# Mutating a nanobody against a RelE/ParE family toxin

Our target is a bacterial type II toxin-antitoxin system RelE/ParE family toxin: MLRWLDAALADLRAIKKYIAEENPDAARRVIASIRSETNILLNQSTIGRVGRIADTRELVMSQYPYIVAYRELNGEVQILAVVHTSRRWPEQLAKTKK

Our starting nanobody, numbered sequentially along its chain, is: QVQLVESGGGLVQAGGSLRLSCAASGSTFSLLDMGWYRQAPGKERELVAAILRIIDITYYADSVKGRFTISRDNAKNTVYLQMNSLKPEDTAVYYCAAYRVLKNRDYWGQGTQVTVSS

The two are predicted to dock like this:
């Protein structure tokens, strides 16, 4: 079973809105690609790399610069977030110069 | 634009406690990862604790685990850092930071001094 948590659905909506400001057709294609590629997790939940967050994994999208963060809990694959590959993590922000 | 205002710093004896607050305004608070960073004189700025917007997942530096607790109050648009069992090596300027993930934008407060005397 694969379930998209509310936060991950919100991420998809935000990505779609951001891209659609310039190209609505591209926005639809990106979202469709992310959802389609993520379905591989139904059969291969360990295919993603070990995630930065404990007890999570990350599936890197092949066509677009996004990562799907997920976990397996009680036999269910839960999609936690969709983030851009250039996302900075808390430790990386410590080194940001103003 | 996001505006961050820290409060709660000060002078405290070793073994004591402080609670730092960071009030955020200007952007949707639920879209922000929040964190506390510190910088002691002559040292690089380092992550102390962070709370991600995703199901409130938290991170702590090893040096503060079990002593510090980060928490979020969405109704007040405020993030807290509860600091217990303070040590002189915790002395630093503490900065609140916010990161708007999908915009790849970070925002910083002005900092609040924490001084722990022996």
């Amino acid at each position: 079973m694969l379930r998209w948590l509310d936060a991950a659905l919100a991420d998809l909506r935000a990505i779609k809105k951001y891209i659609a400001e310039e190209n609505p057709d591209a926005a639809r294609r990106v979202i469709a690609s992310i959802r389609s590629e993520t379905n591989i997790l139904l059969n291969q939940s360990t295919i993603g790399r070990v995630g930065r967050i404990a007890d999570t994994r990350e599936l890197v999208m092949s066509q677009y610069p996004y990562i799907v963060a997920y976990r397996e809990l009680n036999g269910e694959v839960q999609i936690l977030a969709v983030v851009h590959t250039s996302r900075r993590w808390p430790e990386q922000l410590a080194k940001t110069k103003k | 634009q996001v505006q961050l205002v820290e409060s709660g710093g000060g002078l405290v004896q070793a073994g004591g406690s402080l609670r730092l607050s960071c009030a955020a305004s200007g952007s949707t608070f639920s879209l922000l990862d929040m964190g506390w960073y510190r910088q002691a004189p002559g040292k690089e700025r380092e992550l102390v604790a962070a709370i991600l917007r995703i199901i409130d997942i938290t991170y702590y530096a090893d040096s503060v685990k079990g002593r510090f607790t980060i928490s979020r109050d969405n109704a007040k648009n405020t993030v807290y850092l509860q600091m217990n069992s303070l040590k002189p090596e915790d002395t630093a300027v503490y900065y609140c930071a916010a990161y708007r993930v999908l915009k790849n934008r970070d925002y910083w407060g002005q900092g609040t001094q924490v001084t722990v005397s022996s």

Every structure here is computed, and every verdict on binding comes from a prediction about the interface rather than a measurement.

## I57L, V101P and L102P

This first variant is expected to be a much weaker binder, and it cannot be placed reliably on the toxin. In the parent, our best design so far, Ile57 in CDR2 rests against the toxin's Ile53. In CDR3, Val101 meets the toxin's Val83 and Arg87, and Leu102 its Asp11 and Ile15. Consecutive prolines restrict the backbone and may distort that loop. We keep the parent.

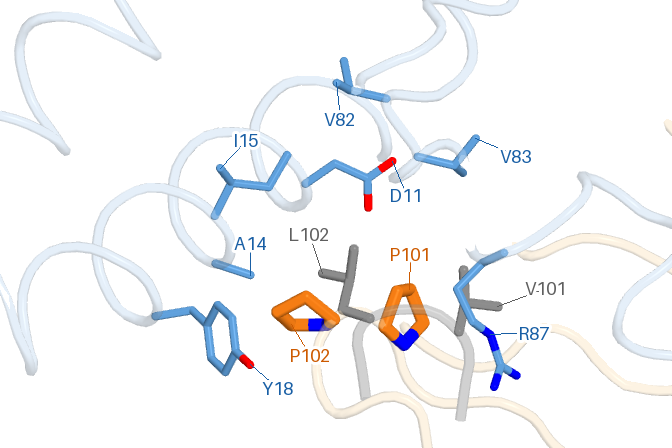
L102P and V101P near the toxin's Ile15, Val83 and Arg87, with old side chains gray, new ones orange and target residues blue. Here and below, any dashes link polar atoms that lie close in one sampled model; some don't hold up in repeat predictions, and the text doesn't count them.

## D33A, L102M, N104H and D106V

These mutations are predicted to be strongly deleterious, leaving no trustworthy complex. The parent's Asp33, in CDR1, forms a salt bridge with the toxin's Arg87, while Asp106 pairs with its Arg88 and Asn104 hydrogen-bonds to that same arginine. Removing both acids plausibly costs charge complementarity, though we cannot separate that from the other changes.

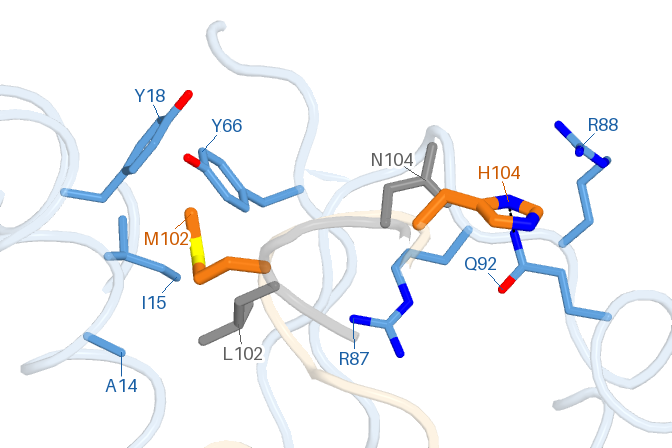
L102M and N104H, shown with the toxin's Ile15, Tyr18, Arg87 and Arg88.

## Y59F, Y99D, V101A and L102D

We expect this set to reduce affinity sharply, and no dependable pose emerges. The parent's Tyr99, in CDR3, lies against the toxin's Arg87, Arg88 and Leu93 and hydrogen-bonds to the Arg88 backbone. Aspartate may be too short to do both. At binder position 102, it would also put a negative charge beside the toxin's Asp11.

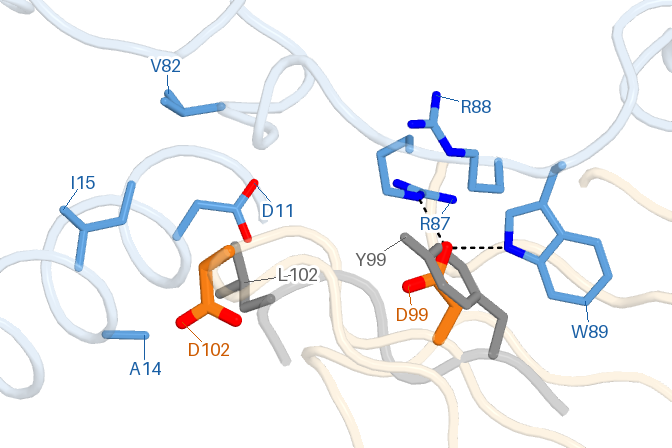
Y99D and L102D among the toxin's Asp11, Ile15, Arg87 and Arg88.

## I54F, Y59H and Y99I

A much weaker binder is expected here, with its position on the toxin unresolved. The parent's Ile54 touches the toxin's Ala81, where a phenylalanine ring might be crowded. Isoleucine at binder position 99 has no side-chain group to replace the tyrosine's hydrogen bond.

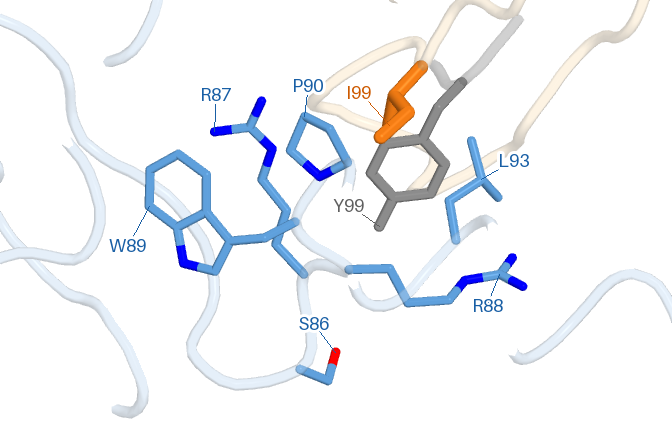
Y99I beside the toxin's Arg87, Arg88 and Leu93.

## Y59W, V101G and N104H

The prediction for this variant is strongly deleterious, without a credible binding mode. The parent's Tyr59, in CDR2, only skims the toxin's Ile53, Trp89 and Pro90, so there is little contact to lose there. Glycine, however, removes the side chain that meets the toxin's Val83 and Arg87, and may loosen CDR3.

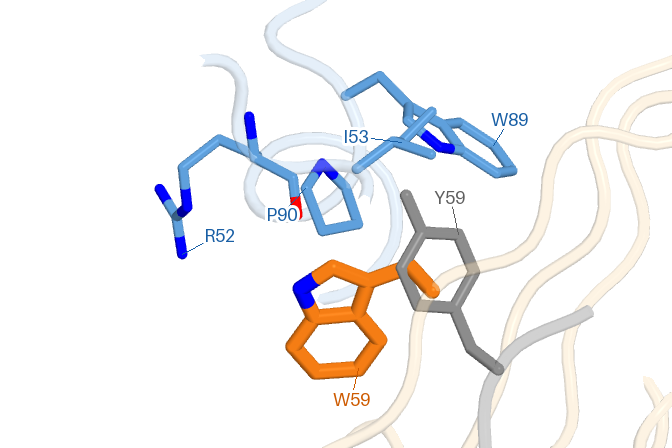
Y59W near the toxin's Arg52, Ile53, Trp89 and Pro90.

## R53H, I57K, Y99I and V101P

Together these are expected to reduce affinity greatly, and the docking is uncertain. The nanobody's Arg53 forms a salt bridge with the toxin's Asp11, which a shorter, mostly neutral histidine is unlikely to sustain. Lysine brings charge to a hydrophobic contact with the toxin's Ile53, and both CDR3 mutations alter residues that contact its Arg87.

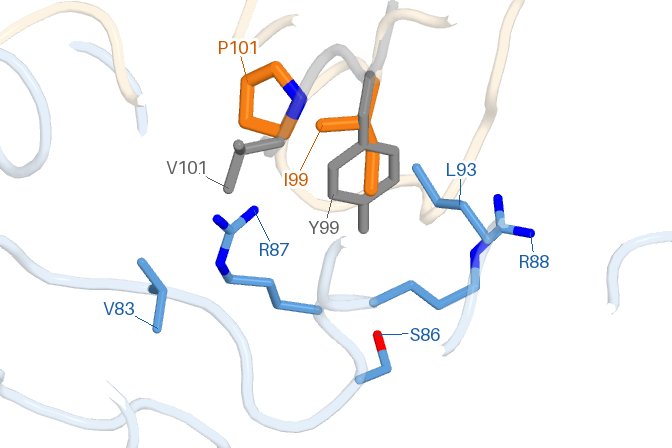
Y99I and V101P near the toxin's Val83, Arg87 and Arg88, with the variant laid onto the parent's pose.

## R53I, Y99G and V101I

This combination is predicted to be highly deleterious, and yields no reliable arrangement. V101I is chemically mild, but its companions remove the charge facing the toxin's Asp11 and the whole side chain facing its Arg88 and Leu93. Either loss could matter.

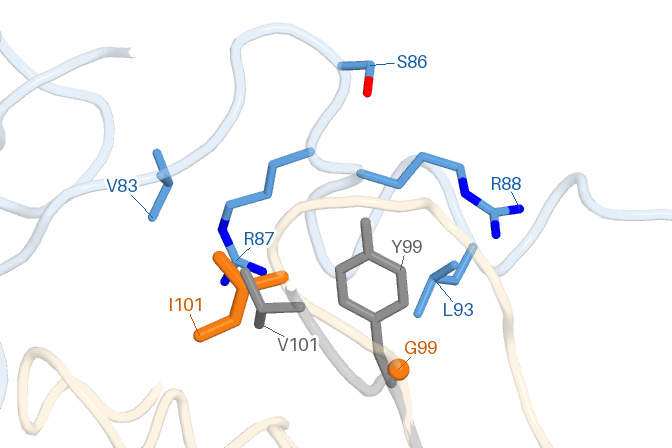
V101I and Y99G near the toxin's Val83, Arg87 and Leu93, with the variant superimposed on the parent's pose.

## D33T, L52F and Y59W

With CDR3 untouched, we still expect a far weaker binder, whose placement is unclear. The parent's Leu52 sits against the toxin's Trp89 and Pro90, and enlarging both it and neighboring Tyr59 may overfill that space. Threonine also cannot make a salt bridge to the toxin's Arg87.

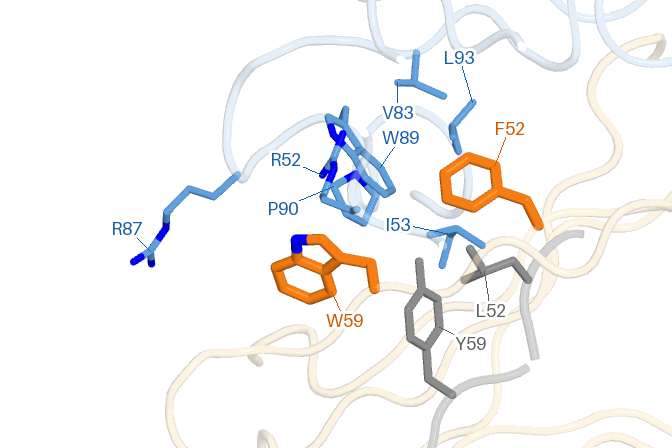
L52F and Y59W around the toxin's Ile53, Trp89 and Pro90.

## A50T, L52Y, I57L and Y99V

Affinity is expected to be much reduced, and the complex is poorly defined. The nanobody's Ala50 and Leu52 both touch the toxin's Pro90, so bulkier, more polar replacements may fit badly. Valine cannot offer the tyrosine's hydrogen bond to the toxin's Arg88 backbone. The starting design remains the parent.

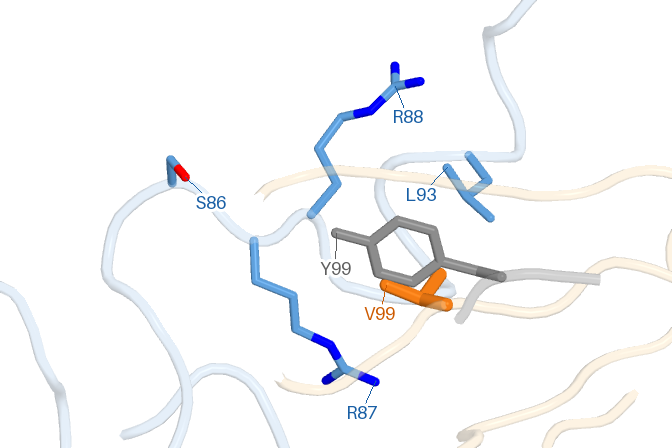
Y99V with the toxin's Ser86, Arg87, Arg88 and Leu93.

## I55F, Y59F and R100N

These mutations are expected to enhance affinity greatly, and this variant becomes the parent. Where Ile55 only brushed the toxin's Arg71, Phe55 lies against its Arg71 and Leu80. Phe59 settles on the toxin's Pro90, and Asn100 hydrogen-bonds to its Tyr18, whereas the arginine had no lasting partner.

Turning marginal positions into real contacts probably explains the gain, though no single mutation can take the credit. It comes even though the nanobody's Asp33 loses its salt bridge to the toxin's Arg87, and Asp106 its contact with Leu93.

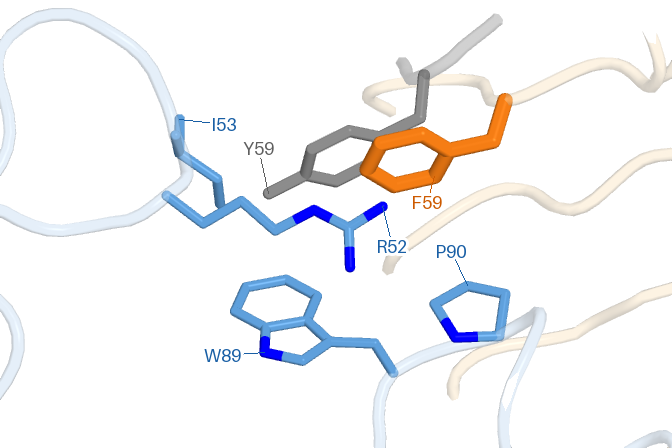
Y59F beside the toxin's Arg52, Ile53, Trp89 and Pro90.

## F55L, F59L and Y99E

Against the new parent, this variant is predicted to be strongly deleterious. Both leucines keep the partners of the rings they replace. Glu99 hydrogen-bonds to the backbone of the toxin's Arg88 and Trp89 but loses Leu93, and the pose shifts. Framework Tyr37 leaves the toxin's Pro90 and Ala94 for Trp89, which suggests that the new contacts come at the expense of the framework's grip.

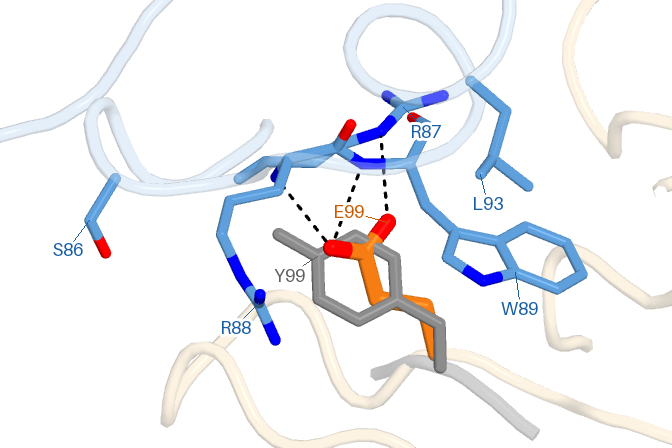
Y99E among the toxin's Arg87, Arg88, Trp89 and Leu93.

## I57K, Y99H and V101D

We expect a much weaker binder from these changes, and get no convincing pose. The parent's Val101 now has a backbone hydrogen bond with the toxin's His84, alongside its contact with Val83. Aspartate there, like lysine beside the toxin's Ile53, would put a charge against a nonpolar side chain, which is probably costly.

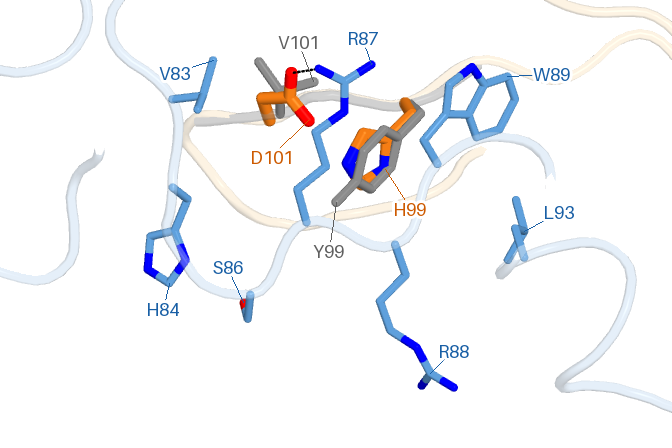
Y99H and V101D near the toxin's Val83, His84, Arg87 and Arg88.

## R53N, F59V, L102V and N104Y

This set is expected to reduce affinity substantially. Asn53 trades the salt bridge with the toxin's Asp11 for a hydrogen bond to its Arg87. Val59 loses the toxin's Pro90, Val102 keeps its Tyr18 but loses Asp11 and Ile15, and Tyr104 touches His84 in place of Ser86 and Arg88. The nanobody's Asp33 regains its salt bridge, but that apparently cannot offset the losses.

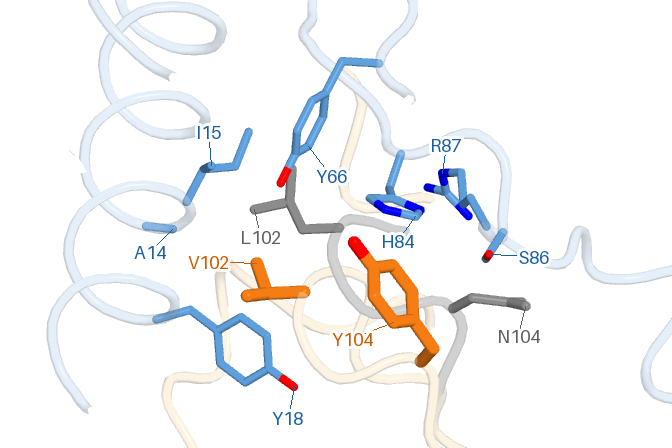
L102V and N104Y, shown with the toxin's Ile15, Tyr18, His84 and Ser86.

## R53W, F59Y and L102F

All three aromatics together are predicted to be highly deleterious. Trp53 still touches the toxin's Asp11 but cannot pair with its charge, and Tyr59 only grazes Pro90. Phe102 contacts the toxin's Asp11, Ala14 and Ile15 while losing Tyr18. Once more the Asp33 salt bridge returns without rescuing the design, so it seems to be a secondary contact.

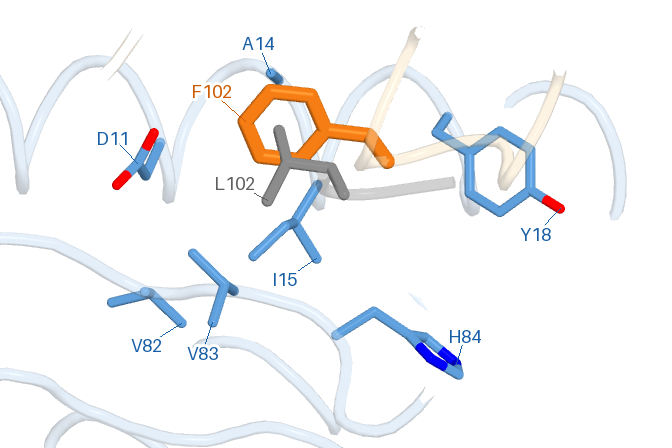
L102F against the toxin's Asp11, Ala14, Ile15 and Tyr18.

## I54V, I57R, Y99R and V101I

A far weaker binder is expected, and its orientation cannot be trusted. Arg99 would bring positive charge up to the toxin's Arg87 and Arg88, and Arg57 would face its hydrophobic Ile53. Valine may also shorten the reach of binder position 54 toward the toxin's Leu80. The parent stays.

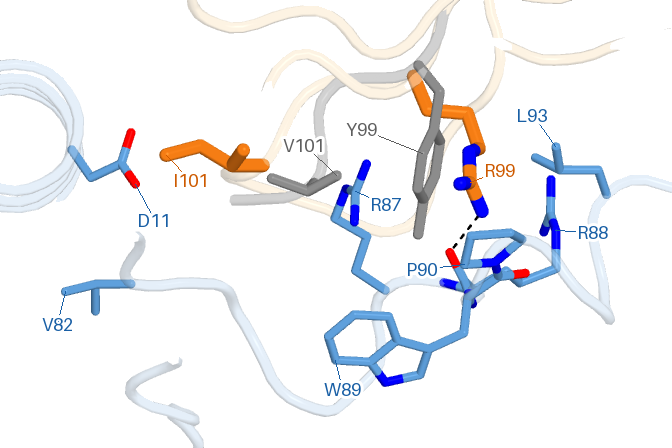
Y99R and V101I near the toxin's Arg87, Arg88 and Leu93.

## I57A, N104L and R105K

This variant is predicted to be beneficial, and we carry it forward. Leu104 gives up the asparagine's hydrogen bond to the toxin's Arg88 but spreads across its His84, Ser86 and Arg87. Ala57 still touches the toxin's Ile53, and its smaller size may let CDR2 settle closer: Leu52 gains the toxin's Ile53 and Trp89, and Phe55 gains its Thr56. Lys105 has no persistent contact. Better packing is a plausible explanation, though the mutations are not tested separately.

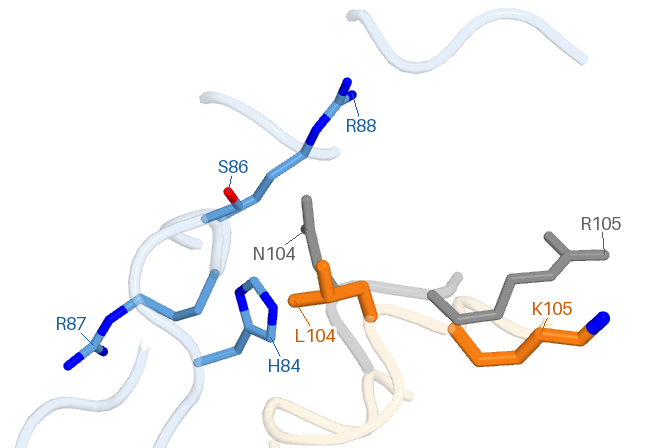
N104L and R105K by the toxin's His84, Ser86, Arg87 and Arg88.

## F55L, A97G, Y99Q and L104I

We expect these mutations to enhance affinity, and all four are kept. Gln99 preserves the tyrosine's contacts with the toxin's Arg87, Arg88 and Leu93, including the bond to the Arg88 backbone, and adds another hydrogen bond to Arg88. A long, neutral amide may suit this spot because it can both donate and accept.

Ile104 keeps the leucine's partners. Leu55 retains only the toxin's Leu80, which Ile54 now also touches, while Leu102 loses the toxin's Tyr66. Gly97 makes no regular contact, so the contacts do not explain its role, if any.

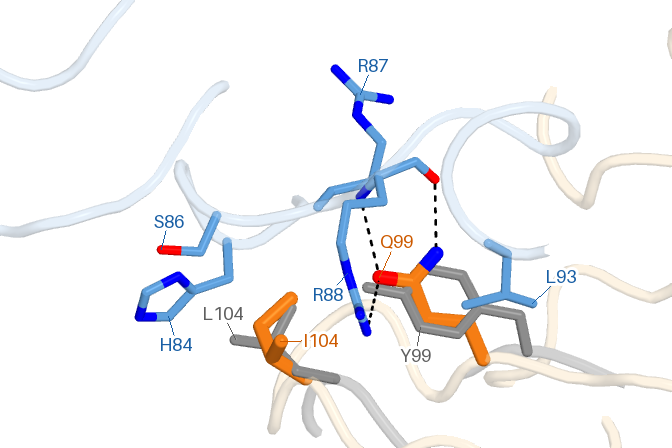
Y99Q and L104I with the toxin's His84, Ser86, Arg87, Arg88 and Leu93.

## The resulting design and what this toxin wants

That last variant is our best overall, with a confidently modelled interface, and is expected to be a much stronger binder than the start. It carries I55L, I57A, Y59F, A97G, Y99Q, R100N, N104I and R105K.

Its sequence is: QVQLVESGGGLVQAGGSLRLSCAASGSTFSLLDMGWYRQAPGKERELVAAILRILDATFYADSVKGRFTISRDNAKNTVYLQMNSLKPEDTAVYYCGAQNVLKIKDYWGQGTQVTVSS

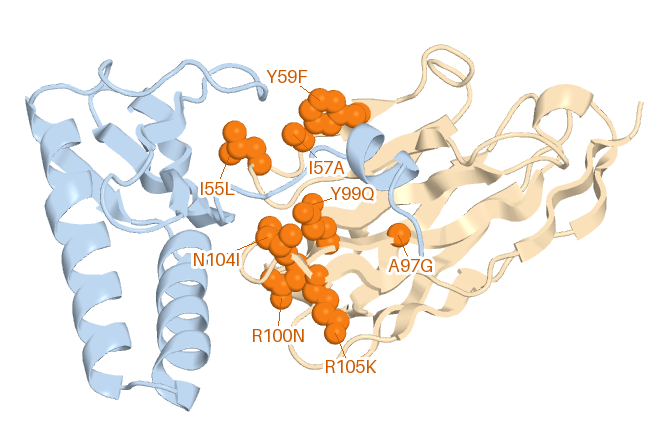
The whole final complex, with the toxin pale blue, the nanobody pale orange and side chains that differ from the start as orange spheres.

The predictions favor a CDR3 that follows the toxin from Val83 to Arg88. Binder position 99 wants a long, neutral hydrogen-bond donor, glutamine or tyrosine. Aliphatic side chains suit 101, 102 and 104, with Leu102 reaching the toxin's Ile15. Asn100 bonds to the toxin's Tyr18, and Asp106 pairs with its Arg88.

In CDR2, they favor Arg53 opposite the toxin's Asp11, hydrophobic residues at 52, 54 and 55 over its Ile53, Trp89 and Leu80, a small residue at 57 and phenylalanine at 59. The framework, never mutated here, holds the toxin's Pro90 to Thr96 through Tyr37, Arg45, Leu47 and Trp108.

The predictions disfavor charge at binder positions 57 and 99, rings at 52, and replacing Arg53, Val101 or Leu102. Since every variant combines mutations, treat these as patterns rather than proven single effects: Y59F and F55L each appear in both a losing and a winning variant.